# Antibody Fv designs against a Phyllobacteriaceae helix-turn-helix protein

The target was a helix-turn-helix protein from Phyllobacteriaceae: MTDPENILEELPDADTFGGRFSRALDACELDAKQFARRLGVRPATVKGWETDRSMPNFHRLNKIAGLLGVSIAWLLHGVGEGPKETEAGADASQDVAAQLARLQRLHAQTGKLISQLQIDLDRLTTAGR

The starting Fv, numbered sequentially along each chain, was: VH: EVQLVESGGGLIQPGGSLRLSCVVSGFTISNYHMSWIRQAPGKGLEWVSVIRLVGRTYYADSVKGRFTISRDSSQNTLYLQMNSLRAEDTAVYYCARDHHGFDAWGQGTLVTVSS VL: DIQMTQSPSPLSASVGDRVTITCQASQDSDADFNWYQQKPGKAPKLLIHDDDILYAGVPSRFSGSGSGTDFTFTISSLQPEDIATYYCQQDEVKTATFGGGTKVEIK

A model of the two together, with the target as the first chain:
């Protein structure tokens, strides 16, 4: 379909860590200052995550996922169980479609890596002959 | 390019109803908090309502119980249903995207409530 | 219910002057403050968000500062194109509150 390396150009709004983090935070009815207090960081740090200016380290990411009731995979890639939303019907169908699209992109990237490894393996086996 | 275009404004009598629409492009409406903000002629800005990322809604006290914000993500459109309109609801109504401040606005649609 | 008091209003200054607008909230809610510019017949434009962060593409002569209930917006050197009305806004999860506005005019 499209170039997998150009995934961001396929979406009008890039679905980002900051966007997913903000959604999870909103589902818990927490603002940045309230969550910062729970996590032991400054509010500016949380706002930096929401705006994609920075990323939490892995230790914090695990704790964030636990506090917000979402998976690390969902926060990082948008795949798997996300936060409960209050709209029903079309939004639920759109959420499944969006997850499928993200999963298809990850699958394509994995396939590209497998193909590259196969090419590299072929080079090594023919060169060893 | 981000664009927000409001429509549905007009002249209405007190007690009447009107539905405003805001069609957005350049972003997915459900990825942002979306608000209505109004400005009475010659007056300042007044926040009216928000629909948040997860679909939860909040209203200014002046419109609570009379106005309903909603969105249709498949049409990338924000709505404001205004019921039991009063003269003090006369204003230009703006649709705005909220991403750490109201960083994108429409040009507004005029609602006039007059007998 | 939070009240926002914005001063001065109006304000007259000369090109090149440093212009300062203040905004005072009636309660300290530890909320973020944003600043907007509005020219007649136009929608507002975001200038400063999260108290002191310059929005992308906004000239560096604009700045914000403050904490608690007292917030300040500054134009370091007023330009002719800065004639407009300026609004502060306090941002919370369930509500937003605008100041009354400050009309800035050139002498």
């Amino acid at each position: 379909m499209t170039d997998p390396e150009n995934i961001l150009e396929e979406l009008p709004d890039a679905d980002t860590f900051g966007g997913r983090f903000s959604r999870a935070l909103d589902a818990c009815e927490l603002d940045a200052k309230q969550f910062a207090r729970r996590l032991g960081v400054r509010p500016a740090t949380v706002k930096g995550w929401e705006t994609d200016r920075s990323m939490p380290n892995f230790h914090r990411l695990n704790k964030i996922a636990g506090l917000l009731g979402v998976s690390i995979a969902w926060l990082l890639h948008g795949v798997g169980e996300g936060p409960k939303e209050t709209e029903a019907g079309a939004d639920a169908s759109q959420d499944v479609a969006a997850q499928l699209a993200r999963l298809q992109r990850l699958h394509a990237q994995t396939g590209k890596l497998i193909s590259q490894l196969q090419i590299d393996l072929d080079r090594l086996t023919t060169a060893g002959r | 390019e981000v664009q927000l275009v409001e429509s549905g404004g007009g002249l209405i009598q007190p007690g009447g109803s009107l539905r405003l629409s805001c069609v957005v492009s350049g972003f997915t409406i459900s990825n942002y908090h979306m608000s209505w903000i109004r400005q009475a002629p010659g007056k300042g800005l007044e926040w009216v309502s928000v629909i948040r990322l997860v679909g939860r809604t909040y209203y200014a006290d002046s419109v609570k119980g009379r106005f309903t914000i909603s969105r249709d993500s498949s049409q990338n459109t924000l709505y404001l249903q205004m019921n039991s309109l009063r003269a003090e609801d006369t204003a230009v109504y703006y649709c705005a995207r909220d991403h750490h401040g109201f960083d994108a606005w429409g040009q507004g649609t005029l609602v006039t409530v007059s007998s | 219910d939070i009240q926002m008091t914005q001063s001065p209003s109006p304000l007259s200054a000369s090109v090149g002057d440093r212009v300062t607008i203040t905004c005072q909230a009636s309660q300290d809610s530890d909320a973020d403050f944003n600043w907007y510019q509005q020219k007649p017949g136009k929608a507002p434009k975001l200038l400063i968000h999260d108290d002191d962060i310059l929005y992308a593409g906004v000239p560096s002569r604009f700045s914000g500062s403050g904490s608690g209930t007292d917030f300040t917006f500054t134009i370091s050197s007023l330009q002719p194109e800065d004639i407009a009305t300026y609004y502060c806004q306090q941002d919370e999860v369930k509500t937003a509150t605008f100041g009354g506005g400050t009309k800035v005019e050139i002498k």

All structures, and all judgements of whether an edit raised, lowered or preserved binding, were computed rather than measured.

## 1. Heavy-chain p.Phe27Leu and p.Arg52Tyr

With heavy-chain p.Phe27Leu and p.Arg52Tyr, predicted binding was greatly weakened relative to the starting Fv, which remained the working design. Heavy-chain Phe27 had made no steady contact, whereas Arg52 in CDR-H2 had formed a salt bridge with Asp26 on a target helix. The variant could not be placed reliably. Losing that charge pair was a plausible cause, although neither edit was tested alone.

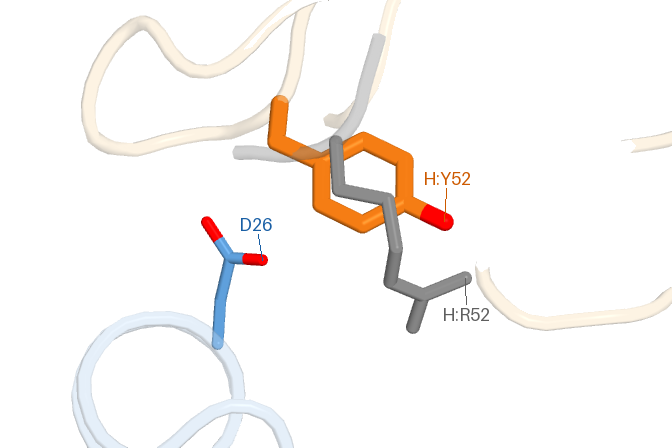
Heavy-chain p.Arg52Tyr, with the old side chain in gray, the new one in orange and target Asp26 in blue. In every panel, a dashed line is a polar contact in that particular model; the text goes by what most predictions agree on, which may be fewer bonds.

## 2. Heavy-chain p.Leu53Phe and p.Tyr58His

Predicted affinity following heavy-chain p.Leu53Phe and p.Tyr58His turned out far lower, and both were discarded. Heavy-chain Leu53 had nestled against target Ser22, Arg23 and Asp26, its backbone hydrogen-bonding to Arg23 and Asp26, while heavy-chain Tyr58 had only grazed target Glu29. No dependable complex emerged. A rigid ring may have been too bulky for the leucine site, though the histidine could also have contributed.

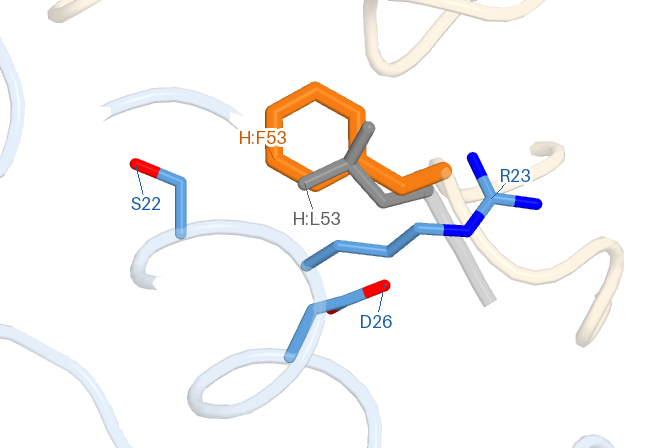
Heavy-chain p.Leu53Phe with target Ser22, Arg23 and Asp26.

## 3. Heavy-chain p.Tyr32Arg and p.Gly101Ser

The variant carrying heavy-chain p.Tyr32Arg and p.Gly101Ser was predicted to engage the target more strongly, and became the working design. Heavy-chain Tyr32 had merely brushed target Asp13. The arginine lay against target Leu11 and hydrogen-bonded to the backbone of Leu11 and Pro12, a role suited to its long reach and donor-rich tip.

Heavy-chain Ser101, like the glycine, made no steady contact. Elsewhere, heavy-chain Asn31 and His100 gained hydrogen bonds to target Asp13 and Glu50, respectively, and light-chain Ala56 met target Asn6. The gain could not be assigned to either edit alone.

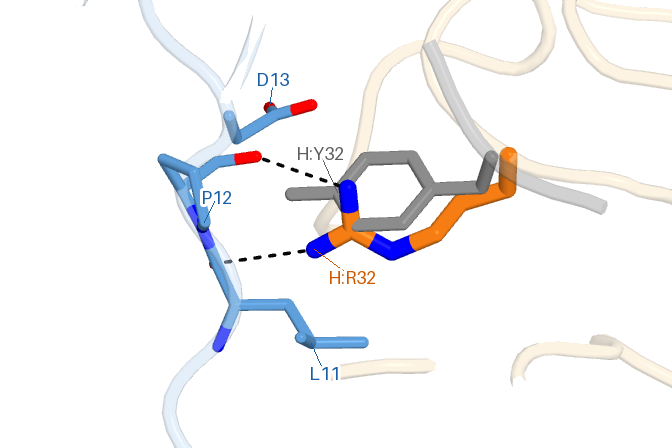
Heavy-chain p.Tyr32Arg with target Leu11, Pro12 and Asp13.

## 4. Light-chain p.Tyr55Phe

With light-chain p.Tyr55Phe, computed binding was essentially unchanged, and the edit was not retained. The tyrosine had rested against target Glu9, whereas phenylalanine, lacking the hydroxyl, found no stable partner. Light-chain Ala56 also left target Asn6, and heavy-chain Arg32 lost its bond to target Pro12, suggesting that these contacts contributed little.

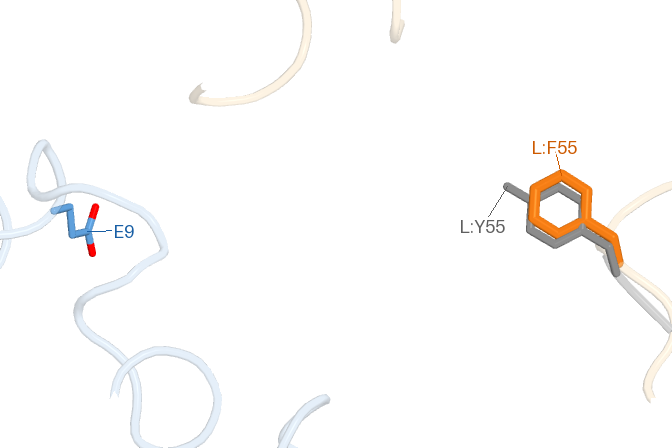
Light-chain p.Tyr55Phe with target Glu9.

## 5. Heavy-chain p.Gly55Arg

Modelled affinity following heavy-chain p.Gly55Arg turned out lower, so glycine was kept. It had only skimmed target Thr86. Arginine formed a salt bridge with target Asp91, but neighbouring heavy-chain Arg56 lost its backbone hydrogen bond to Thr86. The new charge pair apparently did not repay the cost of a side chain beside this target loop.

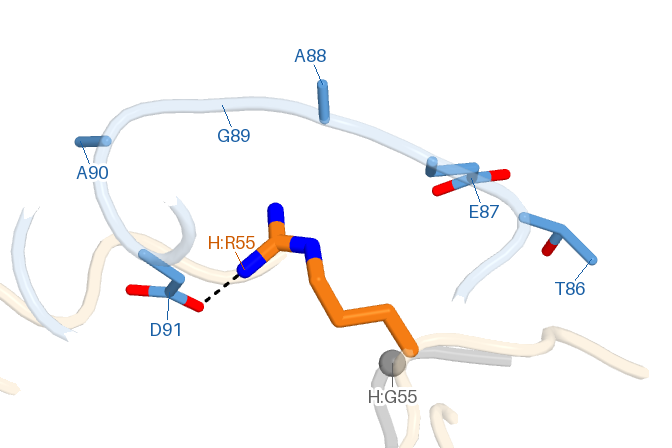
Heavy-chain p.Gly55Arg with target residues Thr86 to Asp91.

## 6. Heavy-chain p.Tyr58Gly and light-chain p.Asp30Lys

The variant combining heavy-chain p.Tyr58Gly and light-chain p.Asp30Lys was predicted to engage the target less strongly, and was set aside. In the working design, heavy-chain Tyr58 hydrogen-bonded to target Glu29, while light-chain Asp30 lay against target Lys33 and paired with Arg37. Glycine lost the Glu29 bond, and lysine, a positive charge among basic target residues, kept only a glancing contact with Lys33. Either loss could have mattered, and a new salt bridge from light-chain Lys94 to target Glu29 did not compensate.

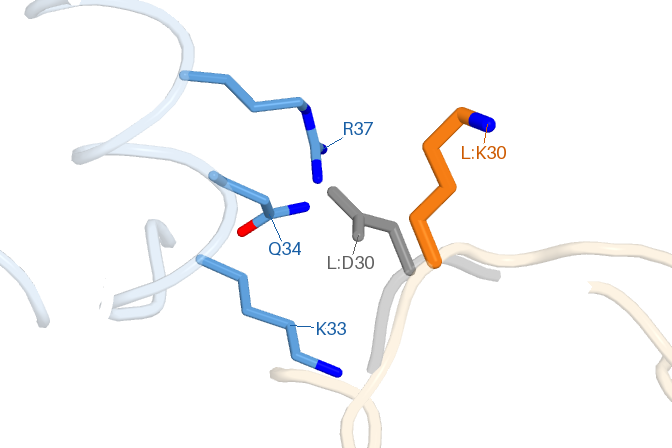
Light-chain p.Asp30Lys with target Lys33, Gln34 and Arg37.

## 7. Heavy-chain p.Gly55His

With heavy-chain p.Gly55His, predicted binding was weakened relative to the working design, and glycine again stayed. Histidine scarcely reached target Glu87. Heavy-chain Arg56 gained contacts with target Ala27 and Thr86, but heavy-chain Thr28, Arg32 and Val54 lost theirs with target Asp13, Pro12 and Glu85, respectively. Taken with design 5, this suggested that the position benefited from glycine's small size or backbone freedom.

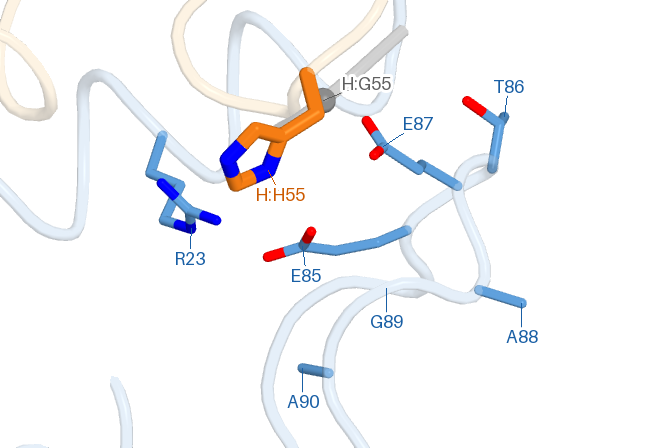
Heavy-chain p.Gly55His with target Arg23 and Glu85 to Ala90.

## 8. Heavy-chain p.Val54Glu and p.His99Phe

Computed affinity following heavy-chain p.Val54Glu and p.His99Phe fell sharply, and neither was kept. Heavy-chain Val54 had sat among target Arg23, Asp26, Ala27 and Glu85, while heavy-chain His99 had touched target Leu11 and hydrogen-bonded to Glu50. The variant had no trustworthy binding geometry. Glutamate may have been repelled by the nearby acids, and phenylalanine could not reproduce histidine's hydrogen bonding, but these effects were not separated.

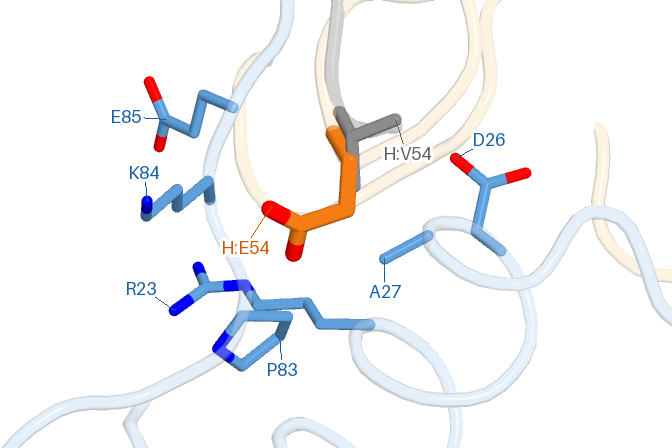
Heavy-chain p.Val54Glu with target Arg23, Asp26, Ala27 and Pro83 to Glu85.

## 9. Light-chain p.Asp32Asn

The light-chain p.Asp32Asn variant was predicted to engage the target about as strongly as the working design, which it did not replace. Aspartate's salt bridges with target Lys33 and Lys47 gave way to a hydrogen bond with Lys47. A neutral polar group of similar size therefore seemed sufficient here.

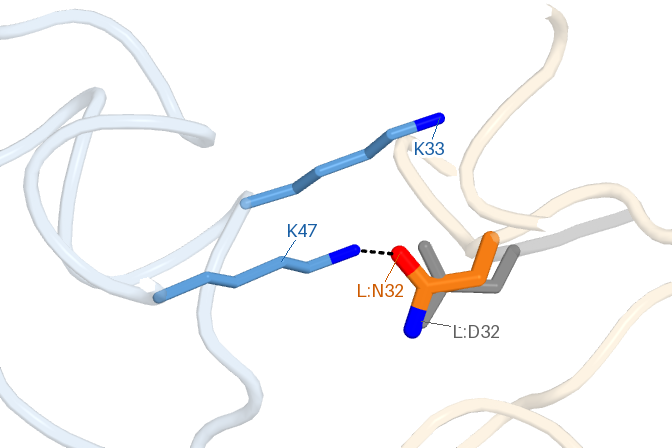
Light-chain p.Asp32Asn with target Lys33 and Lys47.

## 10. Heavy-chain p.Leu53Tyr and light-chain p.Asp32Gln

With heavy-chain p.Leu53Tyr and light-chain p.Asp32Gln, modelled binding was greatly weakened, and both were dropped. The leucine had fitted against target Ser22, Arg23 and Asp26, and the aspartate had paired with target Lys33 and Lys47. As in design 2, a variant with an aromatic residue at heavy-chain position 53 could not be positioned confidently. This hinted at crowding against the helix, although each design carried another edit.

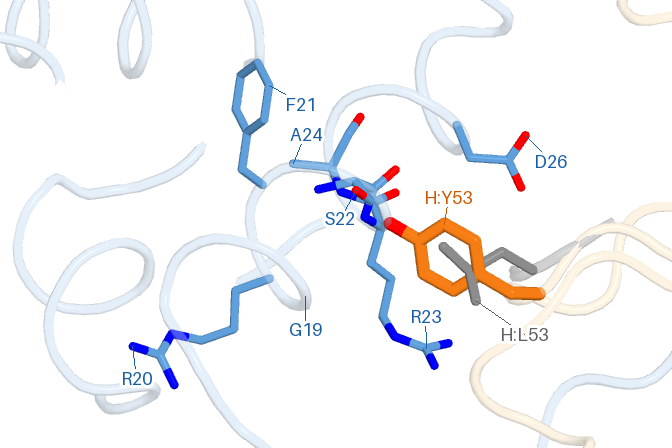
Heavy-chain p.Leu53Tyr, superimposed on the earlier design's pose, with target Gly19 to Ala24 and Asp26.

## 11. Heavy-chain p.Arg32Leu and p.His33Arg

Predicted affinity following heavy-chain p.Arg32Leu and p.His33Arg turned out far lower, and the working design stood. Leucine could not supply arginine's hydrogen bonds to the target backbone at Leu11 and Pro12, and only brushed Pro12. Heavy-chain His33 had leaned on target Asp26, which the new arginine hardly contacted despite its complementary charge. Both sites loosened, leaving their shares of the loss unresolved.

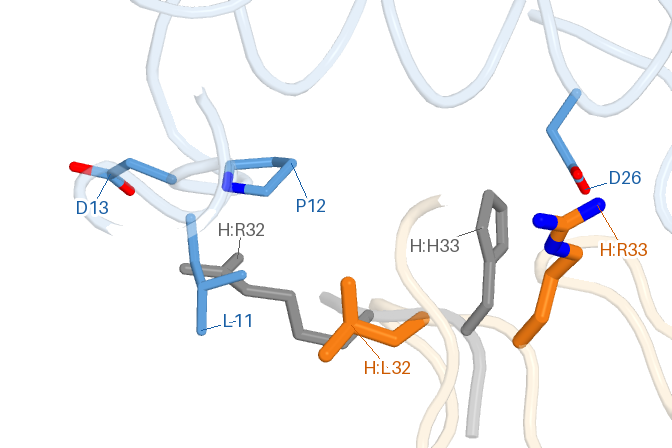
Heavy-chain p.Arg32Leu and p.His33Arg with target Leu11, Pro12, Asp13 and Asp26.

## 12. Light-chain p.Asp30Tyr

The light-chain p.Asp30Tyr variant was computed to engage the target about as strongly as the working design, and was not adopted. Aspartate had touched target Lys33 and formed a salt bridge with Arg37, whereas tyrosine lay against Arg37. Aromatic rings often associate with arginine, so this packing may have offset the lost charge pair.

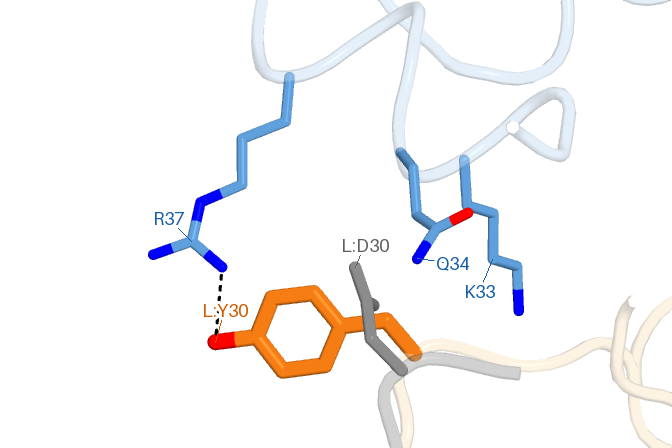
Light-chain p.Asp30Tyr with target Lys33, Gln34 and Arg37.

## 13. Heavy-chain p.Phe27Tyr and p.Asn31Pro

With heavy-chain p.Phe27Tyr and p.Asn31Pro, predicted binding was weakened, and neither was carried forward. Heavy-chain position 27 lost only a faint contact with target Asp13. Heavy-chain Asn31, however, had hydrogen-bonded to target Asp13 and Arg23, whereas proline just grazed Ala14. Nearby heavy-chain Thr28, Ser30 and Arg32 also lost hydrogen bonds. Proline lacks donors and constrains the backbone, so it may have disturbed CDR-H1, though its effect was not isolated.

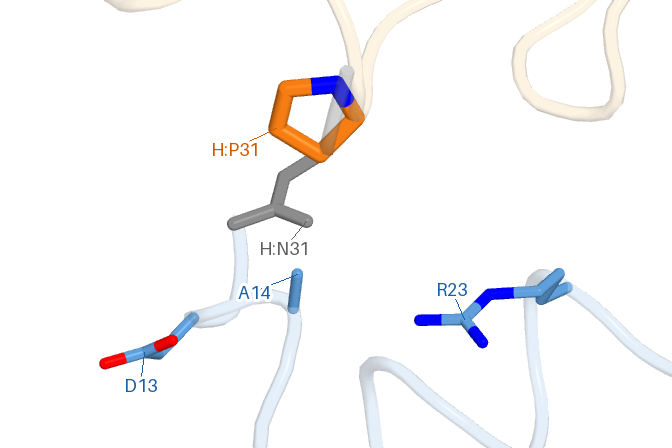
Heavy-chain p.Asn31Pro with target Asp13, Ala14 and Arg23.

## 14. Light-chain p.Ala31Gly

Predicted affinity following light-chain p.Ala31Gly turned out higher, and the edit entered the working design. Glycine preserved alanine's backbone hydrogen bond to target Lys33, and light-chain Asp30 gained packing against target Gln34. However, heavy-chain Asn31 lost a hydrogen bond to target Asp13, and heavy-chain Arg32 lost those to target Leu11 and Pro12. Added flexibility may have helped CDR-L1 settle, but the contacts did not clearly explain the gain.

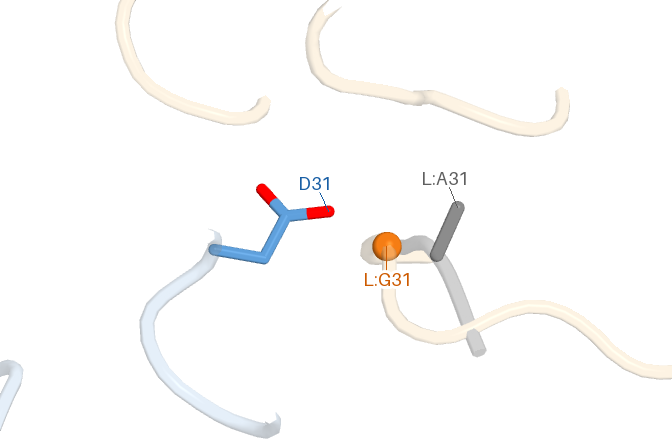
Light-chain p.Ala31Gly with target Asp31.

## The final design and the target's preferences

Design 14 was the best overall, carrying heavy-chain p.Tyr32Arg and p.Gly101Ser with light-chain p.Ala31Gly. Its predicted binding was far better than that of the starting Fv, and its interface was modelled with moderate confidence.

Its sequence was: VH: EVQLVESGGGLIQPGGSLRLSCVVSGFTISNRHMSWIRQAPGKGLEWVSVIRLVGRTYYADSVKGRFTISRDSSQNTLYLQMNSLRAEDTAVYYCARDHHSFDAWGQGTLVTVSS VL: DIQMTQSPSPLSASVGDRVTITCQASQDSDGDFNWYQQKPGKAPKLLIHDDDILYAGVPSRFSGSGSGTDFTFTISSLQPEDIATYYCQQDEVKTATFGGGTKVEIK

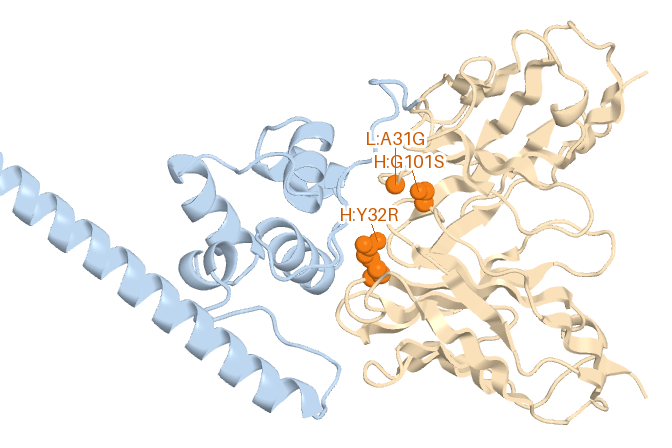
The final complex, with the target in pale blue, the binder in pale orange and side chains that differ from the start as orange spheres.

The predictions favored an interface centred on the target helix from Ser22 to Ala27. Aliphatic heavy-chain Leu53 and Val54 covered it, with heavy-chain Ser30 and Asn31 hydrogen-bonding to target Arg23 and heavy-chain His33 resting on target Asp26. Basic heavy-chain Arg52, Arg56 and Arg71 paired with target Asp26, Glu29 and Glu87, respectively, while heavy-chain Tyr58 and His100 hydrogen-bonded to target Glu29 and Glu50. Heavy-chain Arg32 and Ser101 were favored together, although neither held a steady contact in the final model.

On the light chain, Asp30, Asp32 and Asp50 met the target's basic Arg37 and Lys47. This side was more tolerant, accepting tyrosine at light-chain position 30 or asparagine at 32, and preferring glycine to alanine at 31.

The predictions argued most directly against replacing heavy-chain Gly55 with a large side chain. On the weaker evidence of paired edits, they also disfavored removing heavy-chain Arg52, placing aromatics at heavy-chain position 53, an acid at 54 or proline at 31, and introducing lysine at light-chain position 30.